# Shaping a nanobody against S-adenosyl-L-methionine hydrolase

The target is S-adenosyl-L-methionine hydrolase from Colwellvirinae.

Target sequence: MKATIIFASAFRATNTEVENAHNSIIASQKLGALVNAPVQTCVGSWKEEGEEKASTELTFVAPVALKNIQAVADLFIKEYNQDAVLAVNPVDMSAHLINSDGSIVEIGTFQTISEEEAKASECYTYWQGKYWLAK

Starting nanobody, numbered sequentially along the chain: QVQLQESGGGLVQAGGSLRLSCAASGYIDEDYALAWYRQAPGKEREFVAAITWELEPYYADSVKGRFTISRDNAKNTVYLQMNSLKPEDTAVYYCAARNVVELLLELYWGQGTQVTVSS

In silico complex, binder last:
Amino acid sequence: MKATIIFASAFRATNTEVENAHNSIIASQKLGALVNAPVQTCVGSWKEEGEEKASTELTFVAPVALKNIQAVADLFIKEYNQDAVLAVNPVDMSAHLINSDGSIVEIGTFQTISEEEAKASECYTYWQGKYWLAK
Amino acid sequence: QVQLQESGGGLVQAGGSLRLSCAASGYIDEDYALAWYRQAPGKEREFVAAITWELEPYYADSVKGRFTISRDNAKNTVYLQMNSLKPEDTAVYYCAARNVVELLLELYWGQGTQVTVSS
């Protein structure tokens, strides 16, 4: 496997809209430098630790070489206080969370779901015109 | 720009074996994984197996130990050896090619080949 697809956000539910926008601009630039490629964006829905509801957030998507995975994870987890980043193996679509406590947890297969399932769920990705979830 | 043609499907008795082939034409380089998916009637298309340019294989749990994927990079051909076939393996099997370093996850599909496993 040459690369992993990373999905990550610089949003925090406790930040203001201006802070989230500013953080996203800077994180996009830093991520682009780490992967030496244009960065895609999509929409994520995540429930942050300590929050009652999931929030919809701007999410970055990039192919990340194996040697750079930890640096990319650290960017979002350490600099932008994220709970986790999502890592998807594009060969078999297996999905893992790289968590802030250092754990890496298999969470299933990253796959499309129906709009109805997405609306019932608080945790999904809207990307390339489709709803996605690891299950 | 990549075209995929499957062959080798057919009717086989449970417990039997079948070997699928898929020839890729067009540009395939080290950035492409080749894969097999299958779709039974009324079901969603599901992952079966994939293999990288470096010949690292990946399998769905339902086929591990029974199916073997292999790849001939010189011929741009991927194979699926299916042993100990079960009626639930009955499906249309699709060859797929995916660039695994770009964000184009559903890139190229073959036309499919029918595999029918009778009891």
């Amino acid at each position: 496997m040459k690369a992993t697809i990373i999905f990550a956000s610089a949003f925090r539910a406790t930040n203001t809209e201006v802070e989230n926008a500013h953080n996203s601009i800077i994180a996009s630039q830093k991520l682009g430098a780490l992967v030496n490629a244009p960065v895609q964006t999509c929409v994520g829905s995540w429930k942050e630790e300590g929050e009652e509801k999931a929030s919809t957030e701007l999410t970055f998507v990039a192919p990340v070489a194996l040697k750079n995975i930890q640096a990319v994870a650290d960017l979002f987890i350490k600099e932008y206080n994220q709970d986790a980043v999502l890592a998807v193996n594009p060969v078999d679509m297996s999905a893992h969370l790289i968590n802030s406590d250092g754990s890496i947890v298999e969470i299933g297969t990253f796959q499309t779901i129906s709009e109805e399932e997405a609306k019932a769920s608080e945790c999904y990705t809207y990307w390339q015109g489709k709803y996605w979830l690891a299950k | 720009q990549v075209q995929l043609q499957e062959s080798g499907g057919g009717l086989v008795q449970a417990g039997g074996s079948l070997r699928l082939s898929c020839a890729a034409s067009g540009y395939i380089d080290e950035d492409y994984a080749l894969a097999w998916y299958r779709q039974a009637p009324g079901k969603e298309r599901e992952f079966v197996a994939a293999i990288t340019w470096e010949l690292e294989p990946y399998y769905a749990d339902s086929v591990k130990g029974r199916f073997t994927i292999s790849r001939d990079n010189a011929k741009n051909t991927v194979y699926l050896q299916m042993n100990s076939l079960k009626p639930e393996d009955t499906a249309v099997y699709y060859c797929a090619a995916r660039n695994v370093v770009e964000l184009l996850l559903e890139l190229y599909w073959g036309q499919g080949t029918q595999v029918t496993v009778s009891s």

All structures here, and all verdicts on binding, are computed rather than measured.

## 1. What does changing the binder's leucine 104 to asparagine do?

Predicted affinity rises, and this mutant becomes the working design. In CDR3, the third binding loop, Leu104 has no lasting partner, whereas Asn104 grazes target Gln128. Neighbouring Leu105 also gains contact with target Trp132. A polar side chain may suit this lightly engaged position.

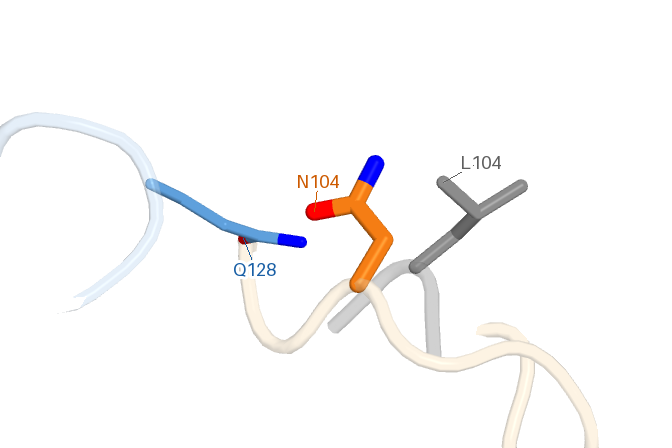
Leucine 104 (gray) to asparagine (orange), with target Gln128 (blue). The close-ups each come from a single predicted structure, whose polar contacts are dashed; some don't hold up in repeat predictions, and the text doesn't count them.

## 2. How does leucine 103 to phenylalanine fare?

The mutant is predicted to bind far worse. Either CDR3 residue rests against target Ile5, Gln40, Val61, Ala62 and Pro63 and makes a backbone hydrogen bond to Gln128. The contacts do not explain the loss, though a rigid ring may fit poorly.

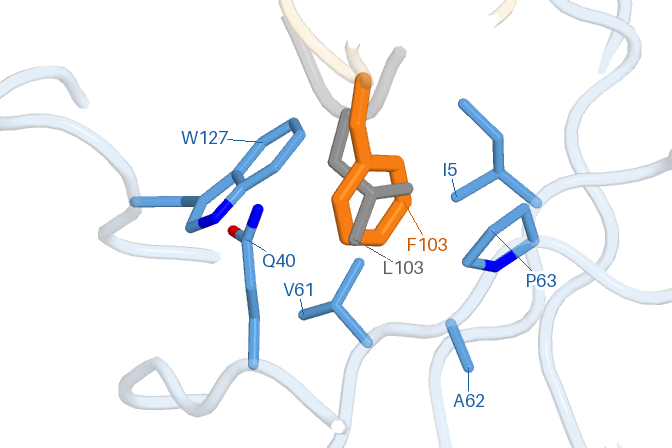
Leucine 103 to phenylalanine, with target Ile5, Gln40, Val61 and Pro63.

## 3. What follows from aspartate 31 to lysine plus leucine 105 to asparagine?

Predicted affinity falls sharply, and the binder cannot be placed reliably. In the working design, Asp31 in CDR1 lightly touches target Lys2, while Leu105 nestles among target Ile5, Met93, Phe110, Trp127 and Trp132. Charge repulsion, lost hydrophobic packing or both could be responsible.

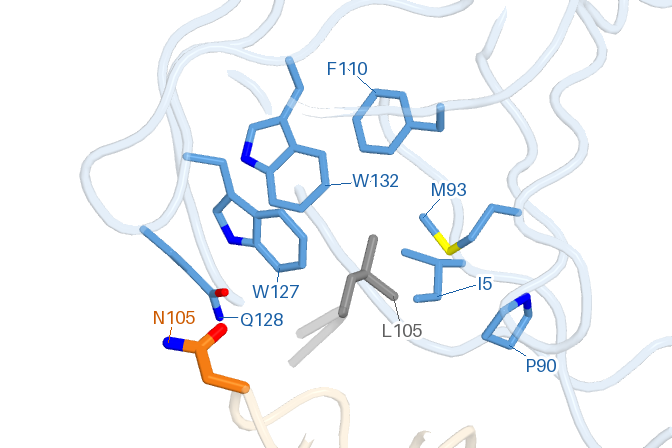
Leucine 105 to asparagine, overlaid on the earlier pose, with target Met93, Phe110 and Trp127.

## 4. Does alanine 33 to valine make a difference?

It underperforms in silico. This CDR1 position goes from grazing target Val91 to packing against it, but binder Glu44 ends up near target Glu117. Repulsion between those like charges may outweigh the added contact.

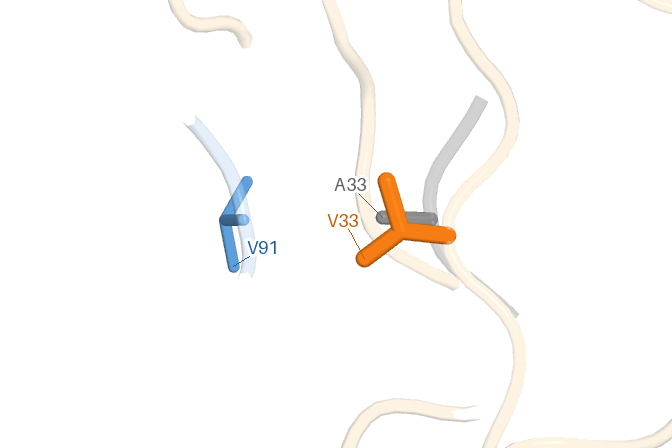
Alanine 33 to valine, with target Val91.

## 5. What about valine 101 to phenylalanine?

Predicted affinity falls. Val101 in CDR3 skims target Pro63, whereas the ring leans on target Ala3, and binder Val100 loses its packing against target Val91. Accommodating the ring may disturb its neighbour.

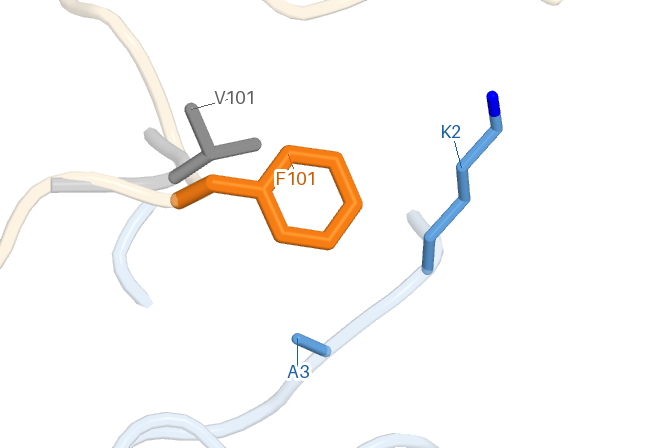
Valine 101 to phenylalanine, with target Lys2 and Ala3.

## 6. How do valine 100 to isoleucine and asparagine 104 to aspartate combine?

Predicted affinity holds about level, and neither edit is kept. Both CDR3 positions retain their contacts: Ile100 lies against target Pro90 and Val91, and Asp104 brushes target Gln128. Each replacement resembles the original in shape, which may explain the tolerance.

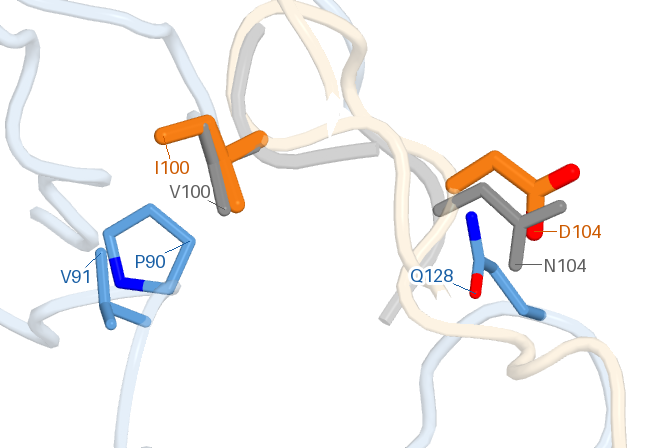
Valine 100 to isoleucine and asparagine 104 to aspartate, with target Pro90, Val91 and Gln128.

## 7. What comes of glutamate 54 to aspartate with valine 100 to phenylalanine?

The pair underperforms badly in silico, yielding no trustworthy complex. Beforehand, Glu54 in CDR2 only just reaches target Lys2, while Val100 sits against target Pro90 and Val91. Crowding by the ring is plausible, but the edits cannot be separated.

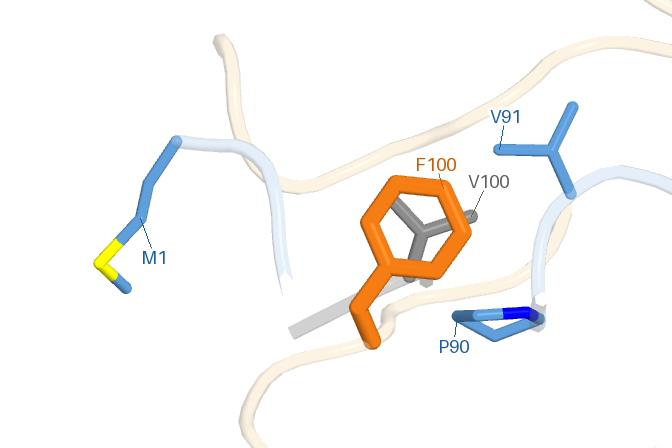
Valine 100 to phenylalanine, with target Met1, Pro90 and Val91.

## 8. What do leucine 105 to phenylalanine and glutamate 106 to aspartate do?

Together they outperform the working design in silico, and both are carried forward. Phe105 keeps leucine's hydrophobic partners and adds target Phe7 and Val88. Next along CDR3, Asp106 preserves the salt bridge to target Lys130, while binder Glu54 gains one to target Lys2. Fuller packing may help, but neither edit can be credited alone.

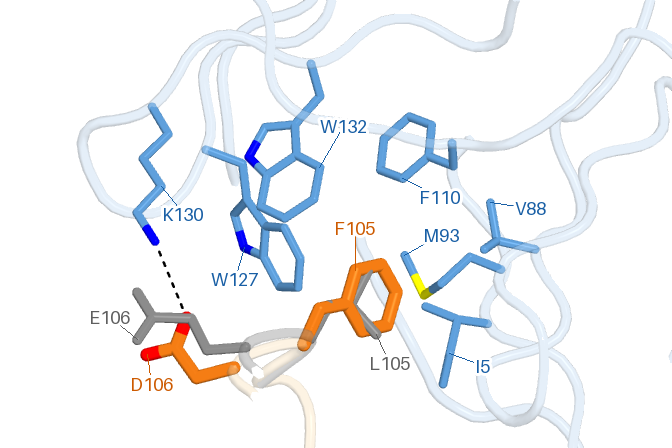
Leucine 105 to phenylalanine and glutamate 106 to aspartate, with target Val88, Trp127, Lys130 and Trp132.

## 9. How does tyrosine 58 to methionine compare?

Predicted affinity falls steeply. Tyr58 in CDR2 lies against target Val91 and Asp92; methionine keeps both and adds Asn89. Binder Ala33 gains contact with target Val91, but Glu54 loses its salt bridge. A flexible chain may be a poor substitute for a flat ring, despite touching more residues.

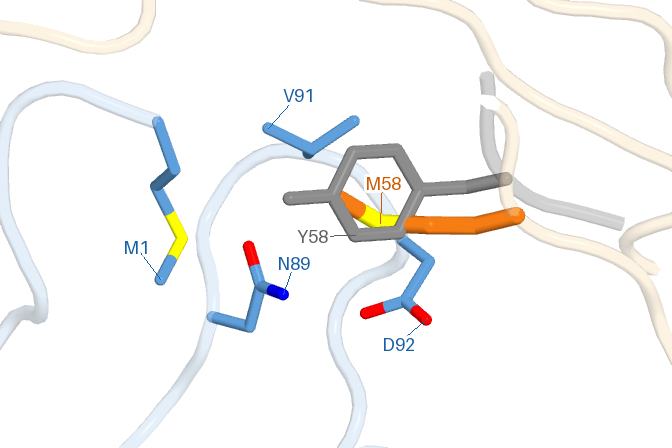
Tyrosine 58 to methionine, with target Asn89, Val91 and Asp92.

## 10. What happens with tyrosine 58 to asparagine?

This mutant is predicted to bind worse. Tyrosine's packing gives way to glancing contact with target Asn89, Val91 and Asp92, suggesting that the small amide cannot cover the same surface.

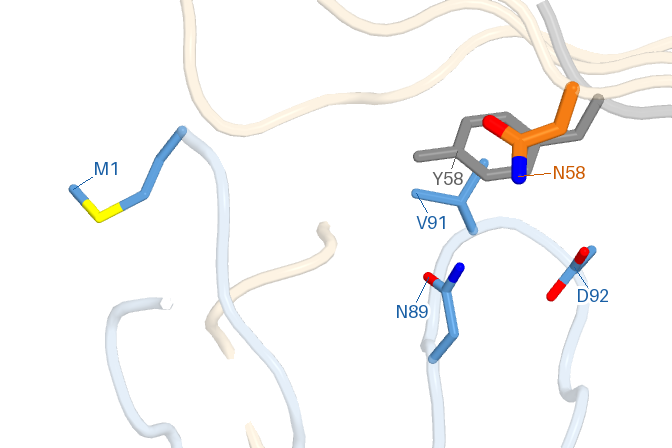
Tyrosine 58 to asparagine, with target Asn89, Val91 and Asp92.

## 11. What if tyrosine 58 to asparagine accompanies valine 100 to leucine?

Predicted affinity falls far below that of the working design. Asn58 contacts and hydrogen-bonds to target Asp92, and Leu100 retains valine's partners. Binder Glu56 trades its hydrogen bond with the target's Met1 backbone for a salt bridge to Lys2, while binder Asp31 and Glu54 lose their bridges to that lysine. Since Asn58 alone costs less, leucine probably adds to the damage.

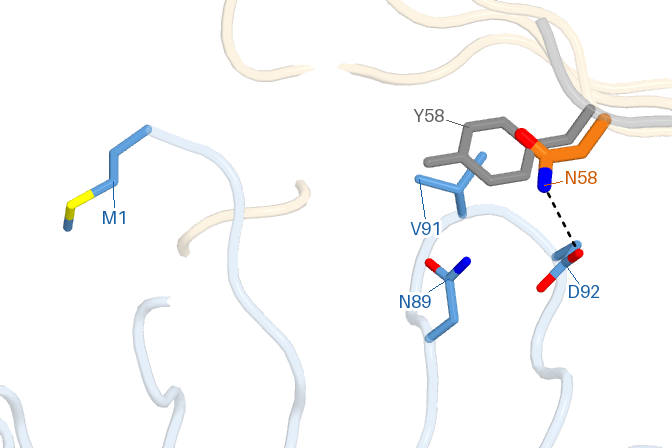
Tyrosine 58 to asparagine, with target Met1, Asn89, Val91 and Asp92.

## 12. How do glutamate 102 to threonine and leucine 103 to glutamate fare?

The mutant is predicted to bind better and becomes the working design. Thr102 brushes target Ile5 and Pro63, where Glu102 has no stable partner. Glu103 keeps target Gln40, Val61 and Trp127 but releases Ile5, Ala62 and Pro63, and its backbone hydrogen bond moves from Gln128 to Trp127. Shifting the charge along CDR3 may let the loop settle better, though each edit's share is unknown.

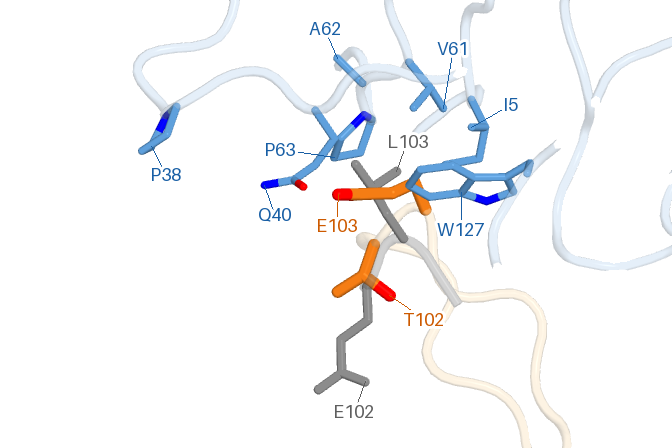
Glutamate 102 to threonine and leucine 103 to glutamate, with target Gln40, Val61, Pro63 and Trp127.

## 13. Does valine 101 to glutamate matter?

Predicted affinity rises, so the edit joins the working design. Like valine, glutamate only skims target Met1, Ala3 and Pro63, but it also reaches Lys2, to which binder Tyr58 now hydrogen-bonds. A negative charge plausibly suits the surroundings of that lysine.

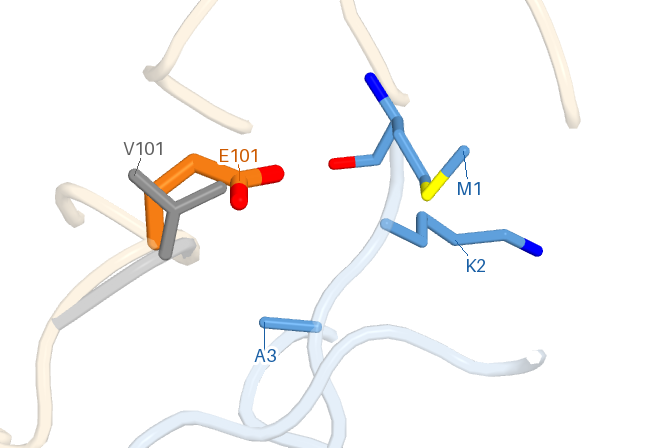
Valine 101 to glutamate, with target Met1, Lys2 and Ala3.

## 14. What results from arginine 98 to tyrosine plus aspartate 106 to glutamine?

The mutant is predicted to bind much worse, and its placement is uncertain. Arg98 in CDR3 ordinarily hydrogen-bonds to the target's Pro90 backbone and presses against Pro90 and Met93, while Asp106 now merely grazes target Gln128. Losing arginine seems the likelier cause, but it is not tested alone.

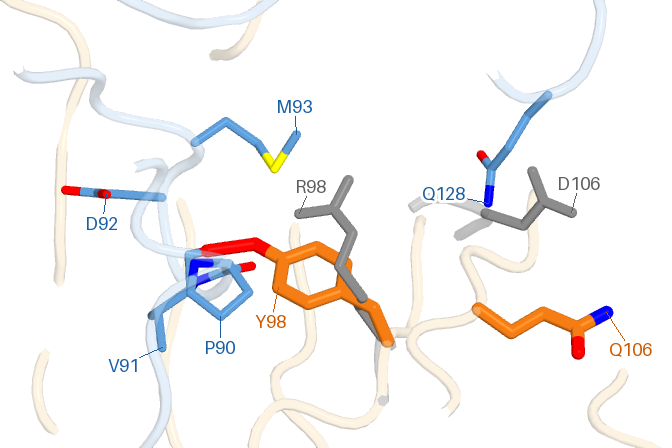
Arginine 98 to tyrosine and aspartate 106 to glutamine, with target Pro90, Met93 and Gln128.

## 15. What about arginine 98 to lysine with phenylalanine 105 to arginine?

Predicted affinity falls heavily, with no dependable binding arrangement. Lysine keeps the charge but may miss Arg98's hydrogen bond. Arg105 brings a charge where phenylalanine meets a hydrophobic target patch including Phe7, Phe110 and Trp132. Either edit could be costly.

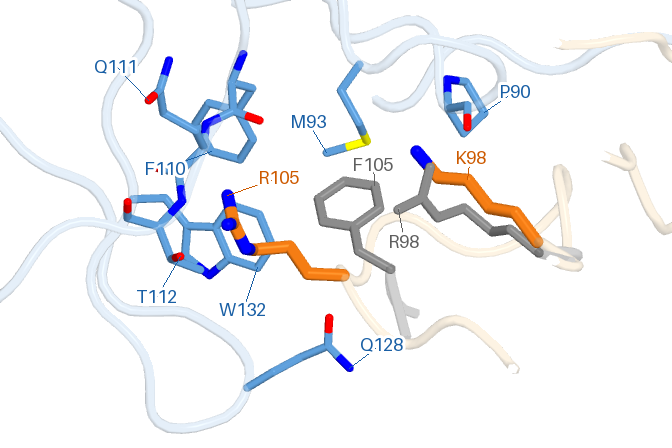
Arginine 98 to lysine and phenylalanine 105 to arginine, overlaid on the earlier pose, with target Pro90, Met93 and Phe110.

## 16. How does phenylalanine 105 to leucine compare?

Predicted affinity is essentially unchanged, and Phe105 stays. Leucine gives up target Ile5 and Phe7 but retains Met93, Phe110, Trp127, Trp132 and the backbone hydrogen bond to Gln128. Binder Glu103 gains contact with target Pro63. Either hydrophobic residue appears adequate, which cautions against crediting the ring for mutant 8.

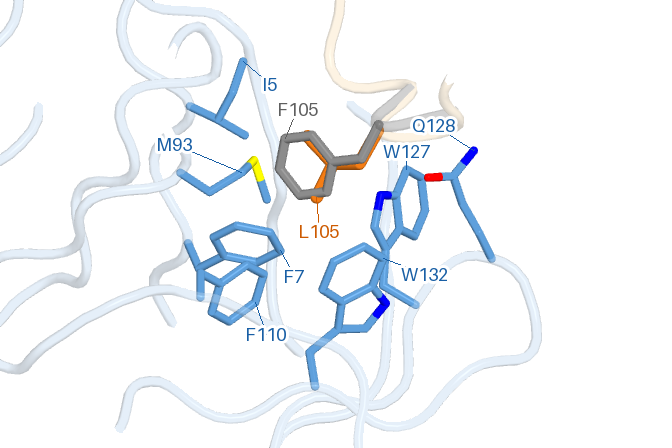
Phenylalanine 105 to leucine, with target Ile5, Phe7, Met93 and Trp127.

## 17. What does glutamate 103 to tryptophan do?

It underperforms severely in silico, and no convincing complex emerges. Glu103 fits against target Gln40, Val61 and Trp127. Together with mutant 2, this suggests that the site accommodates bulky rings poorly.

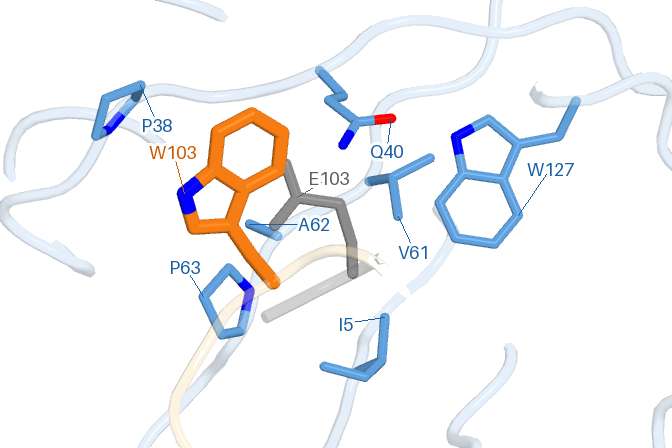
Glutamate 103 to tryptophan, with target Gln40, Val61 and Trp127.

## 18. How do valine 100 to isoleucine and aspartate 106 to glutamate fare?

The mutant is predicted to bind worse. Ile100 still meets target Pro90 and Val91, but Glu106 loses aspartate's light touch on target Gln128, and binder Phe105 loses its backbone hydrogen bond there. Isoleucine's tolerance in mutant 6 points tentatively to the longer acid.

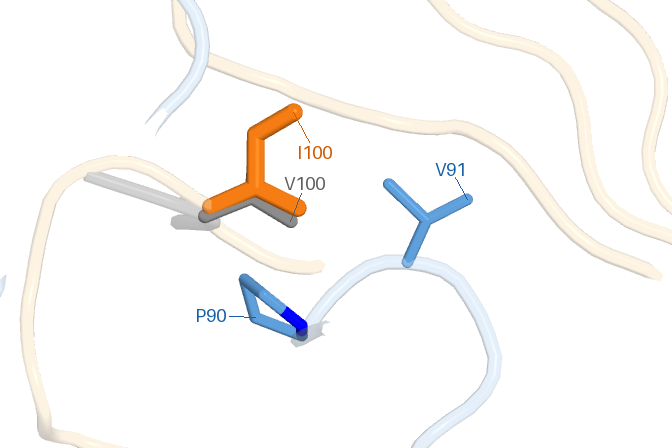
Valine 100 to isoleucine, with target Pro90 and Val91.

## What this target wants from a binder

Mutant 13 is the best design overall, predicted to bind far better than the start through a confidently modelled interface. It carries Glu101, Thr102, Glu103, Asn104, Phe105 and Asp106, all in CDR3.

Its sequence: QVQLQESGGGLVQAGGSLRLSCAASGYIDEDYALAWYRQAPGKEREFVAAITWELEPYYADSVKGRFTISRDNAKNTVYLQMNSLKPEDTAVYYCAARNVETENFDLYWGQGTQVTVSS

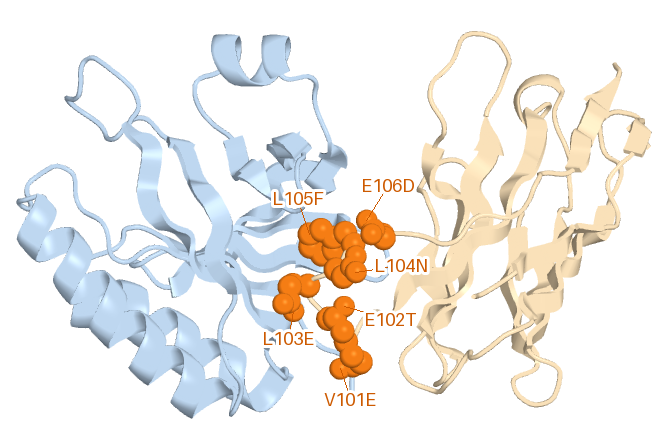
The final complex, with the target pale blue, the binder pale orange and side chains that differ from the start as orange spheres.

The predictions favor covering the target's Pro90 to Met93 stretch with aromatic Tyr58, hydrogen-bonding Arg98 and compact Val100, supported by binder Phe47, Ala50 and Thr52. They also favor phenylalanine or leucine at 105, against the hydrophobic target strands bearing Met93, Phe110, Trp127 and Trp132.

Around these anchors, the favored binder residues are polar: Glu101 near target Lys2, Thr102 paired with Glu103, and Asn104, which hydrogen-bonds to target Gln128 in the final model. The predictions disfavor aromatic rings at 101 and 103, valine at 33, and methionine or asparagine at 58. Less certainly, because the evidence comes from paired edits, they disfavor leucine or phenylalanine at 100, polar or charged residues at 105, and replacing Arg98.